Interviewer: A tryptophan on a loop of our target, a PF08922 domain protein from Leptospira, reaches past the nanobody's binding loops to its framework. These are the two chains.

Target: MNSVTIQFQATVWIYPGKGGWHFLTLPVKISKEIRTILDKTHRSWGMIPVLAKIGITSWNTSIFPEKNSIKYVLPLKANVRKKEKITVNQKVRVSITIQF

Starting nanobody: EVQLVESGGGLVQPGGSLRLSCAASGFTFDDFDFIHWVRRAPGKGEELVARILILNGNTYYADSVKGRFTISADISKNTAYLQMNSLRVEDTAVYYCARRGFDPDGPDGGATRIHWGQGTLVTVSS

Structure prediction before any mutation:
Amino acid sequence: MNSVTIQFQATVWIYPGKGGWHFLTLPVKISKEIRTILDKTHRSWGMIPVLAKIGITSWNTSIFPEKNSIKYVLPLKANVRKKEKITVNQKVRVSITIQF
Amino acid sequence: EVQLVESGGGLVQPGGSLRLSCAASGFTFDDFDFIHWVRRAPGKGEELVARILILNGNTYYADSVKGRFTISADISKNTAYLQMNSLRVEDTAVYYCARRGFDPDGPDGGATRIHWGQGTLVTVSS
Repeated sequence: MNSVTIQFQATVWIYPGKGGWHFLTLPVKISKEIRTILDKTHRSWGMIPVLAKIGITSWNTSIFPEKNSIKYVLPLKANVRKKEKITVNQKVRVSITIQF
Repeated sequence: EVQLVESGGGLVQPGGSLRLSCAASGFTFDDFDFIHWVRRAPGKGEELVARILILNGNTYYADSVKGRFTISADISKNTAYLQMNSLRVEDTAVYYCARRGFDPDGPDGGATRIHWGQGTLVTVSS
């Protein structure tokens, strides 16, 4: 019954692979806080389940470690991008809720 | 049929080296696959040994193996590897390969089911 909600702003970028997936990079400070909270639980499997919210739209997803960095990345579901009119290079405000 | 097949286990003396392979068939590793090596020693539970995220090469190692083991993947051969150096008696275990995918647009937070290999035995003994 423990959870934490973290809010941040980040700029949307597109992964250069085949899928055209859109991501936010979590700021360093936020990423460090998450690592501290979850060091001994789910981090070893590489993805951390979160409830994400942008505007009025919430969705379940996961955050992933970035290469050569302590930062995490958050994928933006296509349906959410459509509903909230999110496009590449847009700065967005997002909250994530992590249960631990 | 989706399969992961481990190979490269065997008997080795302390201080020796082995390279384990995990070959995928029935599917192709893709960017959002996490490949894990998990071991189970006699009388002990499962221990996550190493993990690699194909997307960016991010790795994790258990403290017990850091500096001695290296996980890697060769997407062109659809195979992941665990290079095990400076082996110790306590590394004796059955080593399993496991794959978990992710679909950013998928249900249930995007994670897919885990596929497990059958395991390969590594025995470190004098």

How do they meet?

Designer: Every structure and outcome here is a computed prediction, untested by experiment. Numbering runs sequentially along each chain, without an antibody scheme. That tryptophan, target Trp45, lies against binder His36, Arg51 and Trp116. Binder Phe32 and Phe34 in CDR1, Leu53 in CDR2 and Phe102 in CDR3 gather around target Phe64. Each trial mutates the best design so far, the parent sequence, and is compared with it.

Interviewer: What does L55I do in CDR2?

Designer: It ranks about the same, so leucine stays. Both side chains rest against target Tyr15, and a new contact between binder Arg100 and target Met47 brings no clear benefit.

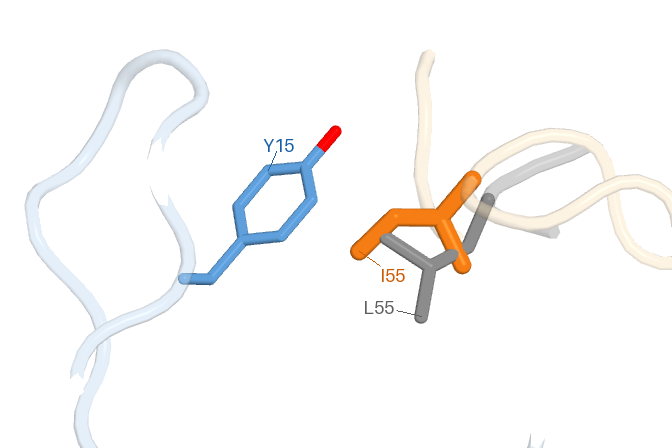
L55I beside target Tyr15, with the old side chain gray, the new one orange and target residues blue. Here and below, any dashes link polar atoms that lie close in one sampled model; the text goes by what most predictions agree on, which may be fewer bonds.

Interviewer: And F32Y in CDR1 with G109L in CDR3?

Designer: That ranks worse. Binder Phe32 sits among target Trp21, Phe23 and Phe64, while the Gly109 backbone hydrogen-bonds to target Ser62. The variant cannot be placed reliably, so an awkwardly buried hydroxyl or a crowded loop is only a guess.

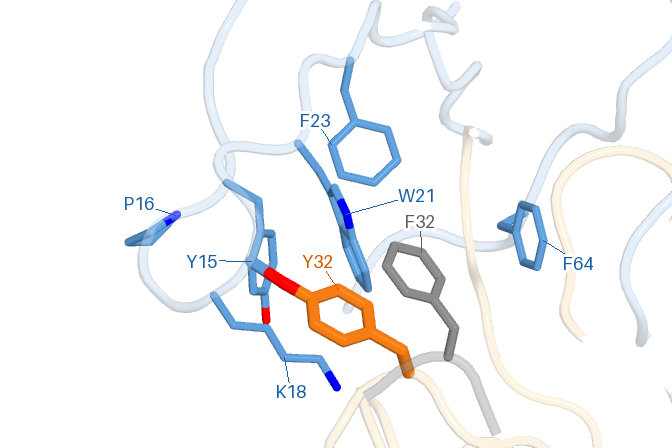
F32Y near target Tyr15, Trp21, Phe23 and Phe64.

Interviewer: What about F32Q with L55E?

Designer: Far worse, with no dependable binding position. Both mutations put polar groups where hydrophobic side chains meet target rings, including Trp21 and Tyr15. Burying an amide or a charge there is probably costly.

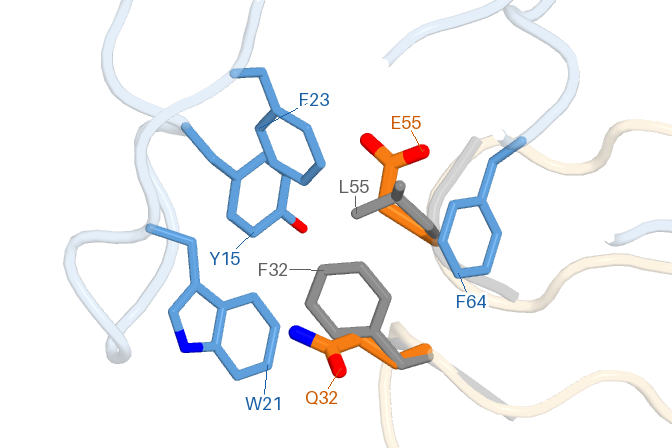
F32Q and L55E overlaid on the parent's pose, with target Tyr15, Trp21, Phe23 and Phe64.

Interviewer: How does R51T in CDR2 fare with D105W in CDR3?

Designer: The pair ranks far worse. In the parent, Arg51 hydrogen-bonds to the backbone of target Ser44 and lies along Trp45 and Gly46, while binder Asp105 bonds to the backbone of target Ala78. The replacements may sacrifice both anchors, but the variant's placement is too uncertain to tell.

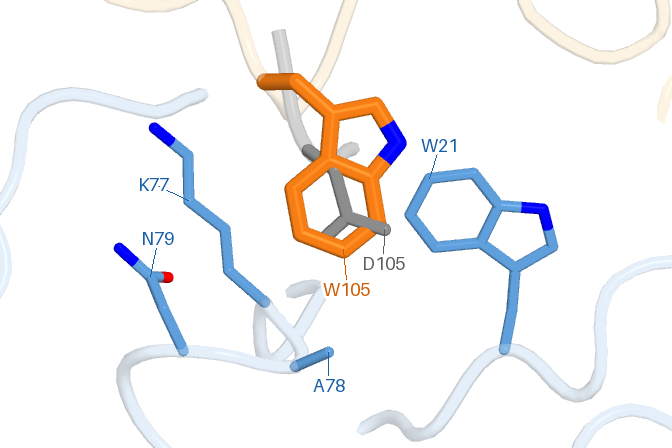
D105W with target Trp21, Lys77, Ala78 and Asn79.

Interviewer: And N58L in CDR2 with A111L in CDR3?

Designer: The ranking is essentially unchanged, and neither is kept. Leu58 retains asparagine's contact with target Pro65 and adds Lys67, while Leu111 settles against target Met47, which alanine only grazes. Extra contact does not automatically help.

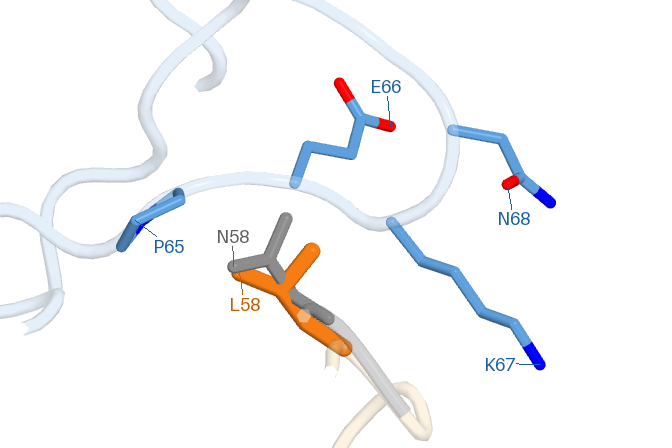
N58L beside target Pro65, Glu66, Lys67 and Asn68.

Interviewer: What happens with N56F and N58S, both in CDR2?

Designer: They rank better and enter the parent sequence. Phe56 gives up asparagine's hydrogen bond to the backbone of target Pro65, but extends its contact from Lys67 to Glu66 and Val73. Ser58 stays against Pro65 and now bonds to the backbones of Pro65 and Lys67. Serine seems to take over the polar role while the ring covers more surface, although neither mutation is isolated. Binder Phe32 loses contact with target Phe64.

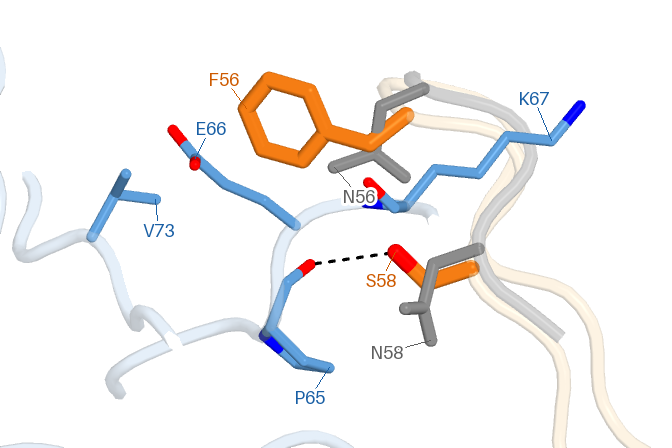
N56F and N58S with target Pro65, Glu66, Lys67 and Val73.

Interviewer: What about F32D with F102T in CDR3?

Designer: This trial ranks far worse. Phe32 touches target Trp21 and Phe23, and Phe102 spans target Met47, Ser62, Phe64 and Pro75. No trustworthy complex emerges for the variant, plausibly because small polar side chains cannot cover this largely hydrophobic patch.

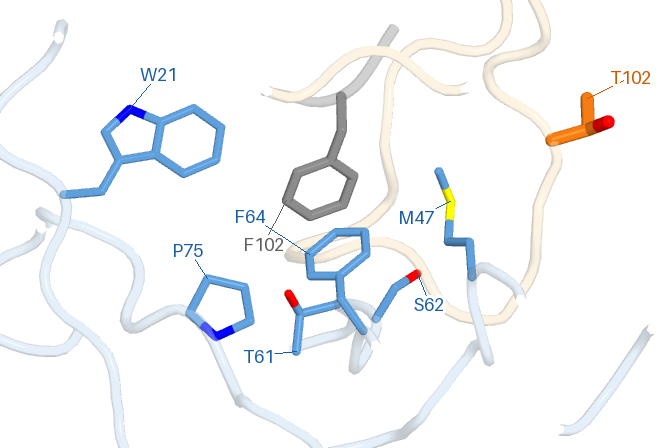
F102T overlaid on the parent's pose, with target Met47, Ser62, Phe64 and Pro75.

Interviewer: And L53I alone, in CDR2?

Designer: It ranks far better and is carried forward. Leucine touches target Phe64, whereas isoleucine meets Gly46 and Pro65. Binder Val38 also gains contact with target Trp45. Since leucine and isoleucine are isomers, the gain likely comes from shape, with branching nearer the backbone fitting this spot.

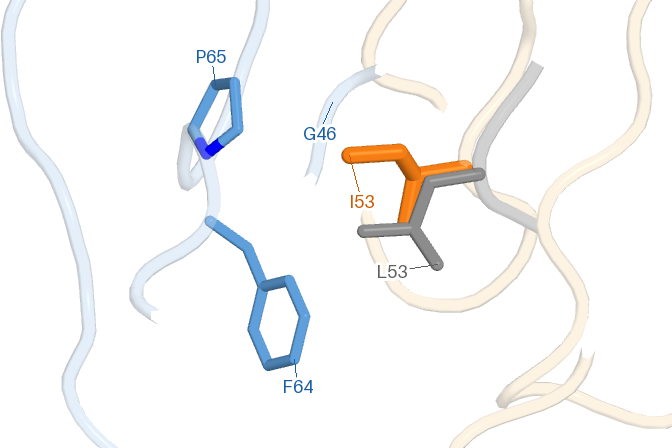
L53I among target Gly46, Phe64 and Pro65.

Interviewer: What does D33V in CDR1 do together with L55I?

Designer: The result is better, and both join the parent sequence. Position 33 has no consistent target contact before or after. Leu55 touches target Tyr15 and Phe23, while Ile55 touches Tyr15 and Trp21 and hydrogen-bonds to Tyr15 through its own backbone. Binder Asp31 and Phe32 leave Tyr15, the former gaining a salt bridge to target Lys18 and the latter regaining Phe64, and binder Phe56 reaches target Phe23. L55I alone is neutral in the starting design, so the gain could reflect Val33, the altered CDR2 surroundings, or both.

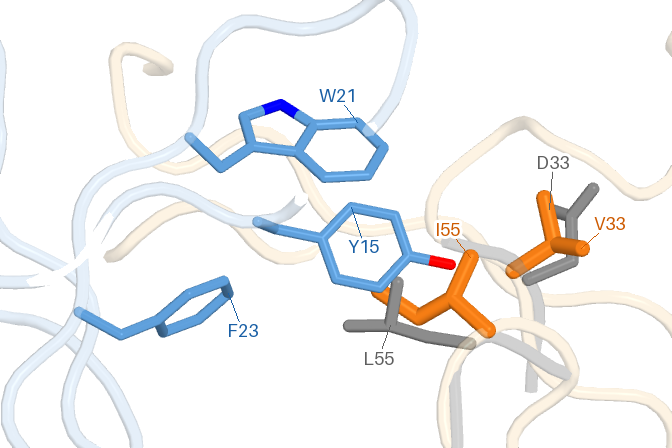
L55I and D33V with target Tyr15, Trp21 and Phe23.

Interviewer: And I55V?

Designer: Valine ranks worse. It keeps the hydrogen bond and the same ring partners, so its own contacts do not explain the drop. Farther away, binder Asp105 stops resting against target Ala78.

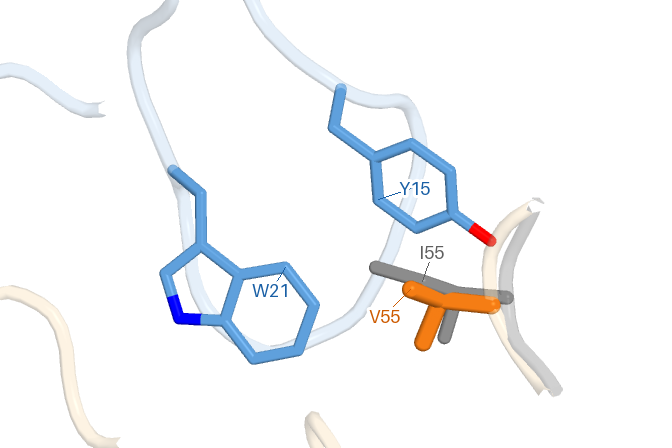
I55V beside target Tyr15 and Trp21.

Interviewer: How about I55F with G57D, also in CDR2?

Designer: Together they rank far worse. Phe55 keeps isoleucine's contacts and adds target Phe23, position 57 only skims target Lys67 either way, and binder Ser58 loses its packing against target Pro65. The larger ring or the loss of a flexible glycine may strain the loop.

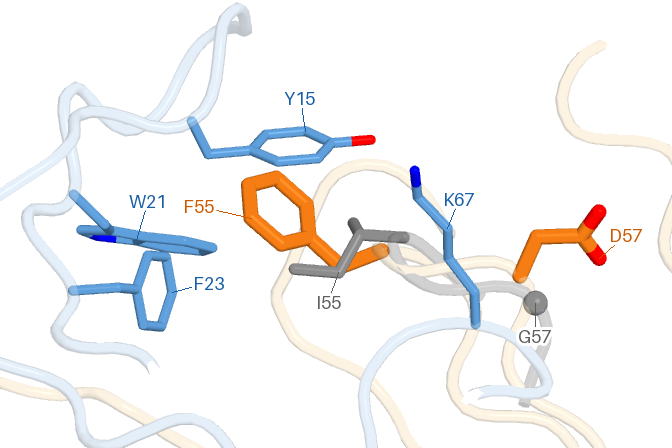
I55F and G57D with target Tyr15, Trp21, Phe23 and Lys67.

Interviewer: What comes of V33L with G106S in CDR3?

Designer: A worse ranking. Position 33 still has no lasting target contact, and position 106 just brushes target Lys77 before and after. Binder Asp105 loses its packing against target Ala78, but the contacts offer little other explanation.

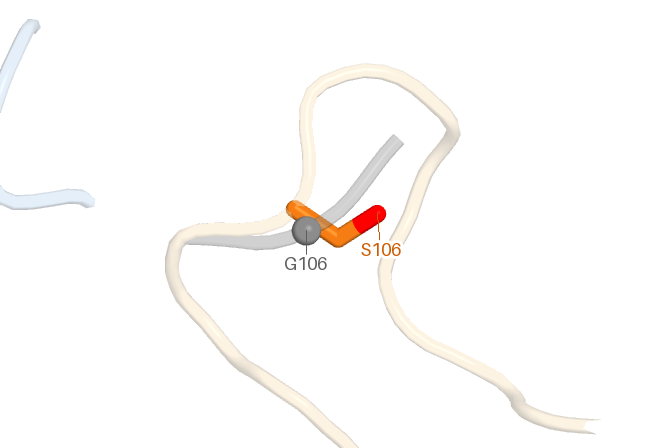
G106S, with no target residue close enough to be drawn.

Interviewer: And F32M with P104K in CDR3?

Designer: That variant ranks far worse. Met32 keeps target Trp21 and Phe64 but loses Phe23. Lys104 stays on target Trp21 and trades proline's contact with Pro75 for a hydrogen bond to the Gly19 backbone. Binder Asp31 loses its salt bridge, and Ile53 and Ile55 lose some packing. The phenyl ring, the rigid proline or both may help position their neighbors.

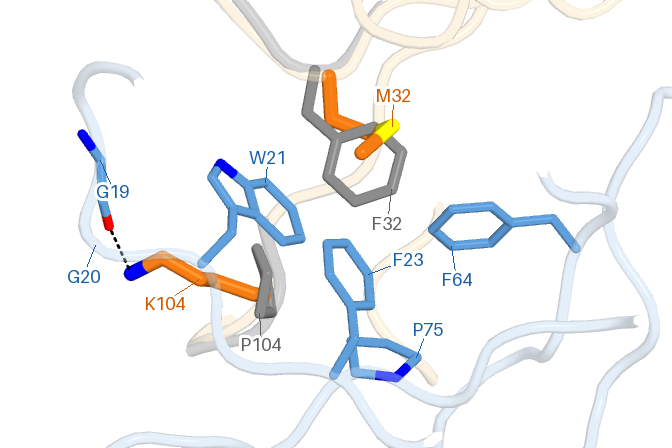
P104K and F32M with target Gly19, Trp21, Phe23, Phe64 and Pro75.

Interviewer: What about I53V with I55L?

Designer: Far worse. In this parent, Ile53 spans target Gly46, Phe64 and Pro65, whereas valine reaches only Pro65. Leu55 preserves isoleucine's contacts, and binder Tyr60 loses target Ser44. That suggests an underfilled space at position 53, though the trial does not separate the mutations.

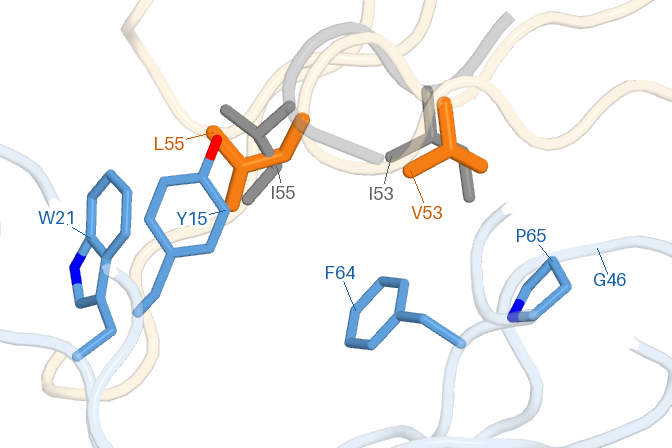
I55L and I53V with target Tyr15, Trp21, Gly46, Phe64 and Pro65.

Interviewer: How does D30W in CDR1 fare with F56W?

Designer: The design ranks far worse. Asp30 forms a salt bridge with target Lys18, while Trp30 finds no steady partner. Trp56 keeps target Phe23, Phe64 and Val73, spreads onto Tyr15 and Pro65 through Lys67, and bonds to the Pro65 backbone. However, binder Asp31 also loses its salt bridge, and Arg51 loses its hold on target Ser44 and Trp45. Those losses may outweigh the added coverage.

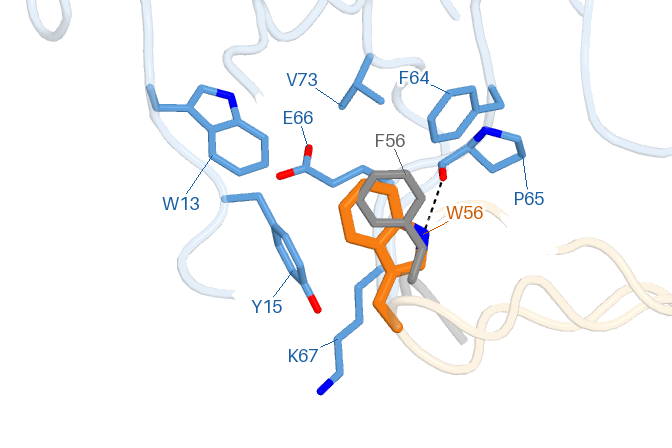
F56W with target Tyr15, Phe64, Pro65, Glu66, Lys67 and Val73.

Interviewer: And D30H by itself?

Designer: It ranks about level, so aspartate stays. Histidine still touches target Lys18 without the salt bridge, and binder Arg51 loses contact with target Gly46. This particular bridge appears dispensable, perhaps because Asp31 supplies another.

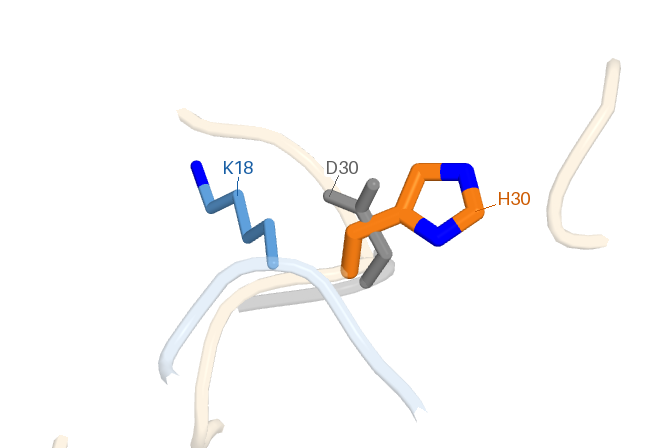
D30H beside target Lys18.

Interviewer: What happens with I53Q and, in CDR3, D103S?

Designer: They rank far worse. Gln53 holds none of isoleucine's contacts with target Gly46, Phe64 and Pro65, and position 103 has no regular partner in either form. Lost hydrophobic packing is a likely cause, although Ser103 could also alter its loop.

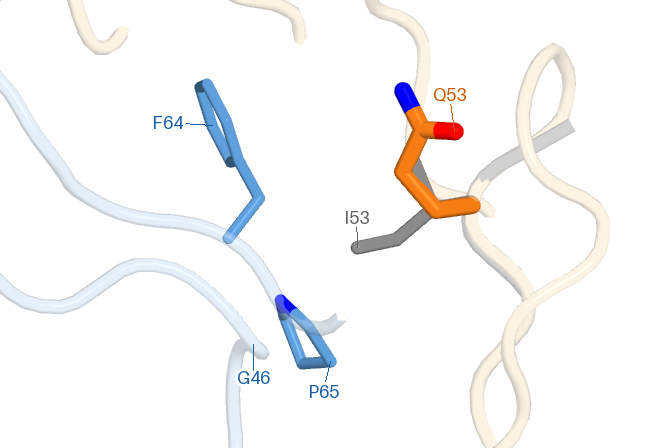
I53Q with target Gly46, Phe64 and Pro65.

Interviewer: And F34L in CDR1 with D105L?

Designer: This pair also ranks far worse. Leu34 keeps target Gly46 but misses Met47 and Phe64, and Leu105 loses aspartate's hydrogen bond and packing at target Ala78. Either loss could account for the result.

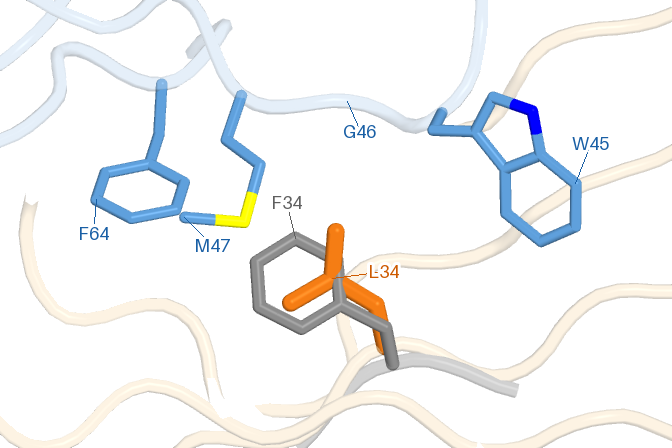
F34L with target Trp45, Gly46, Met47 and Phe64.

Interviewer: Which design is best overall?

Designer: The one carrying D33V, L53I, L55I, N56F and N58S. It ranks far better than the start, and its interface is predicted with confidence.

Final nanobody: EVQLVESGGGLVQPGGSLRLSCAASGFTFDDFVFIHWVRRAPGKGEELVARIIIIFGSTYYADSVKGRFTISADISKNTAYLQMNSLRVEDTAVYYCARRGFDPDGPDGGATRIHWGQGTLVTVSS

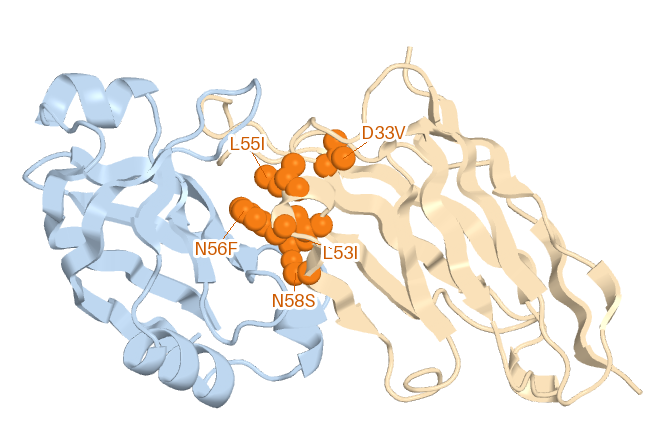
The final complex, with the target pale blue, the binder pale orange and side chains that differ from the start as orange spheres.

Interviewer: So what does this target want from a binder?

Designer: The predictions favor a hydrophobic center around target Phe64, built from phenylalanines at binder positions 32, 34, 56 and 102 and isoleucine at 53, with another isoleucine at 55 against target Tyr15 and Trp21. Single mutations support the isoleucines, while the evidence for the rings comes from paired changes.

Around that center, they favor hydrogen bonds to the target backbone: binder Arg51 to Ser44, Ser58 to Pro65 and Asp105 to Ala78. Binder Asp31 pairs with target Lys18, while position 30 tolerates histidine. Binder His36, Leu48 and Arg51 cover target Trp45.

They disfavor polar replacements in the center, shortening either isoleucine, and trading the polar anchors for hydrophobic bulk. Larger side chains can touch more of the target without ranking better, so fit appears to matter more than size.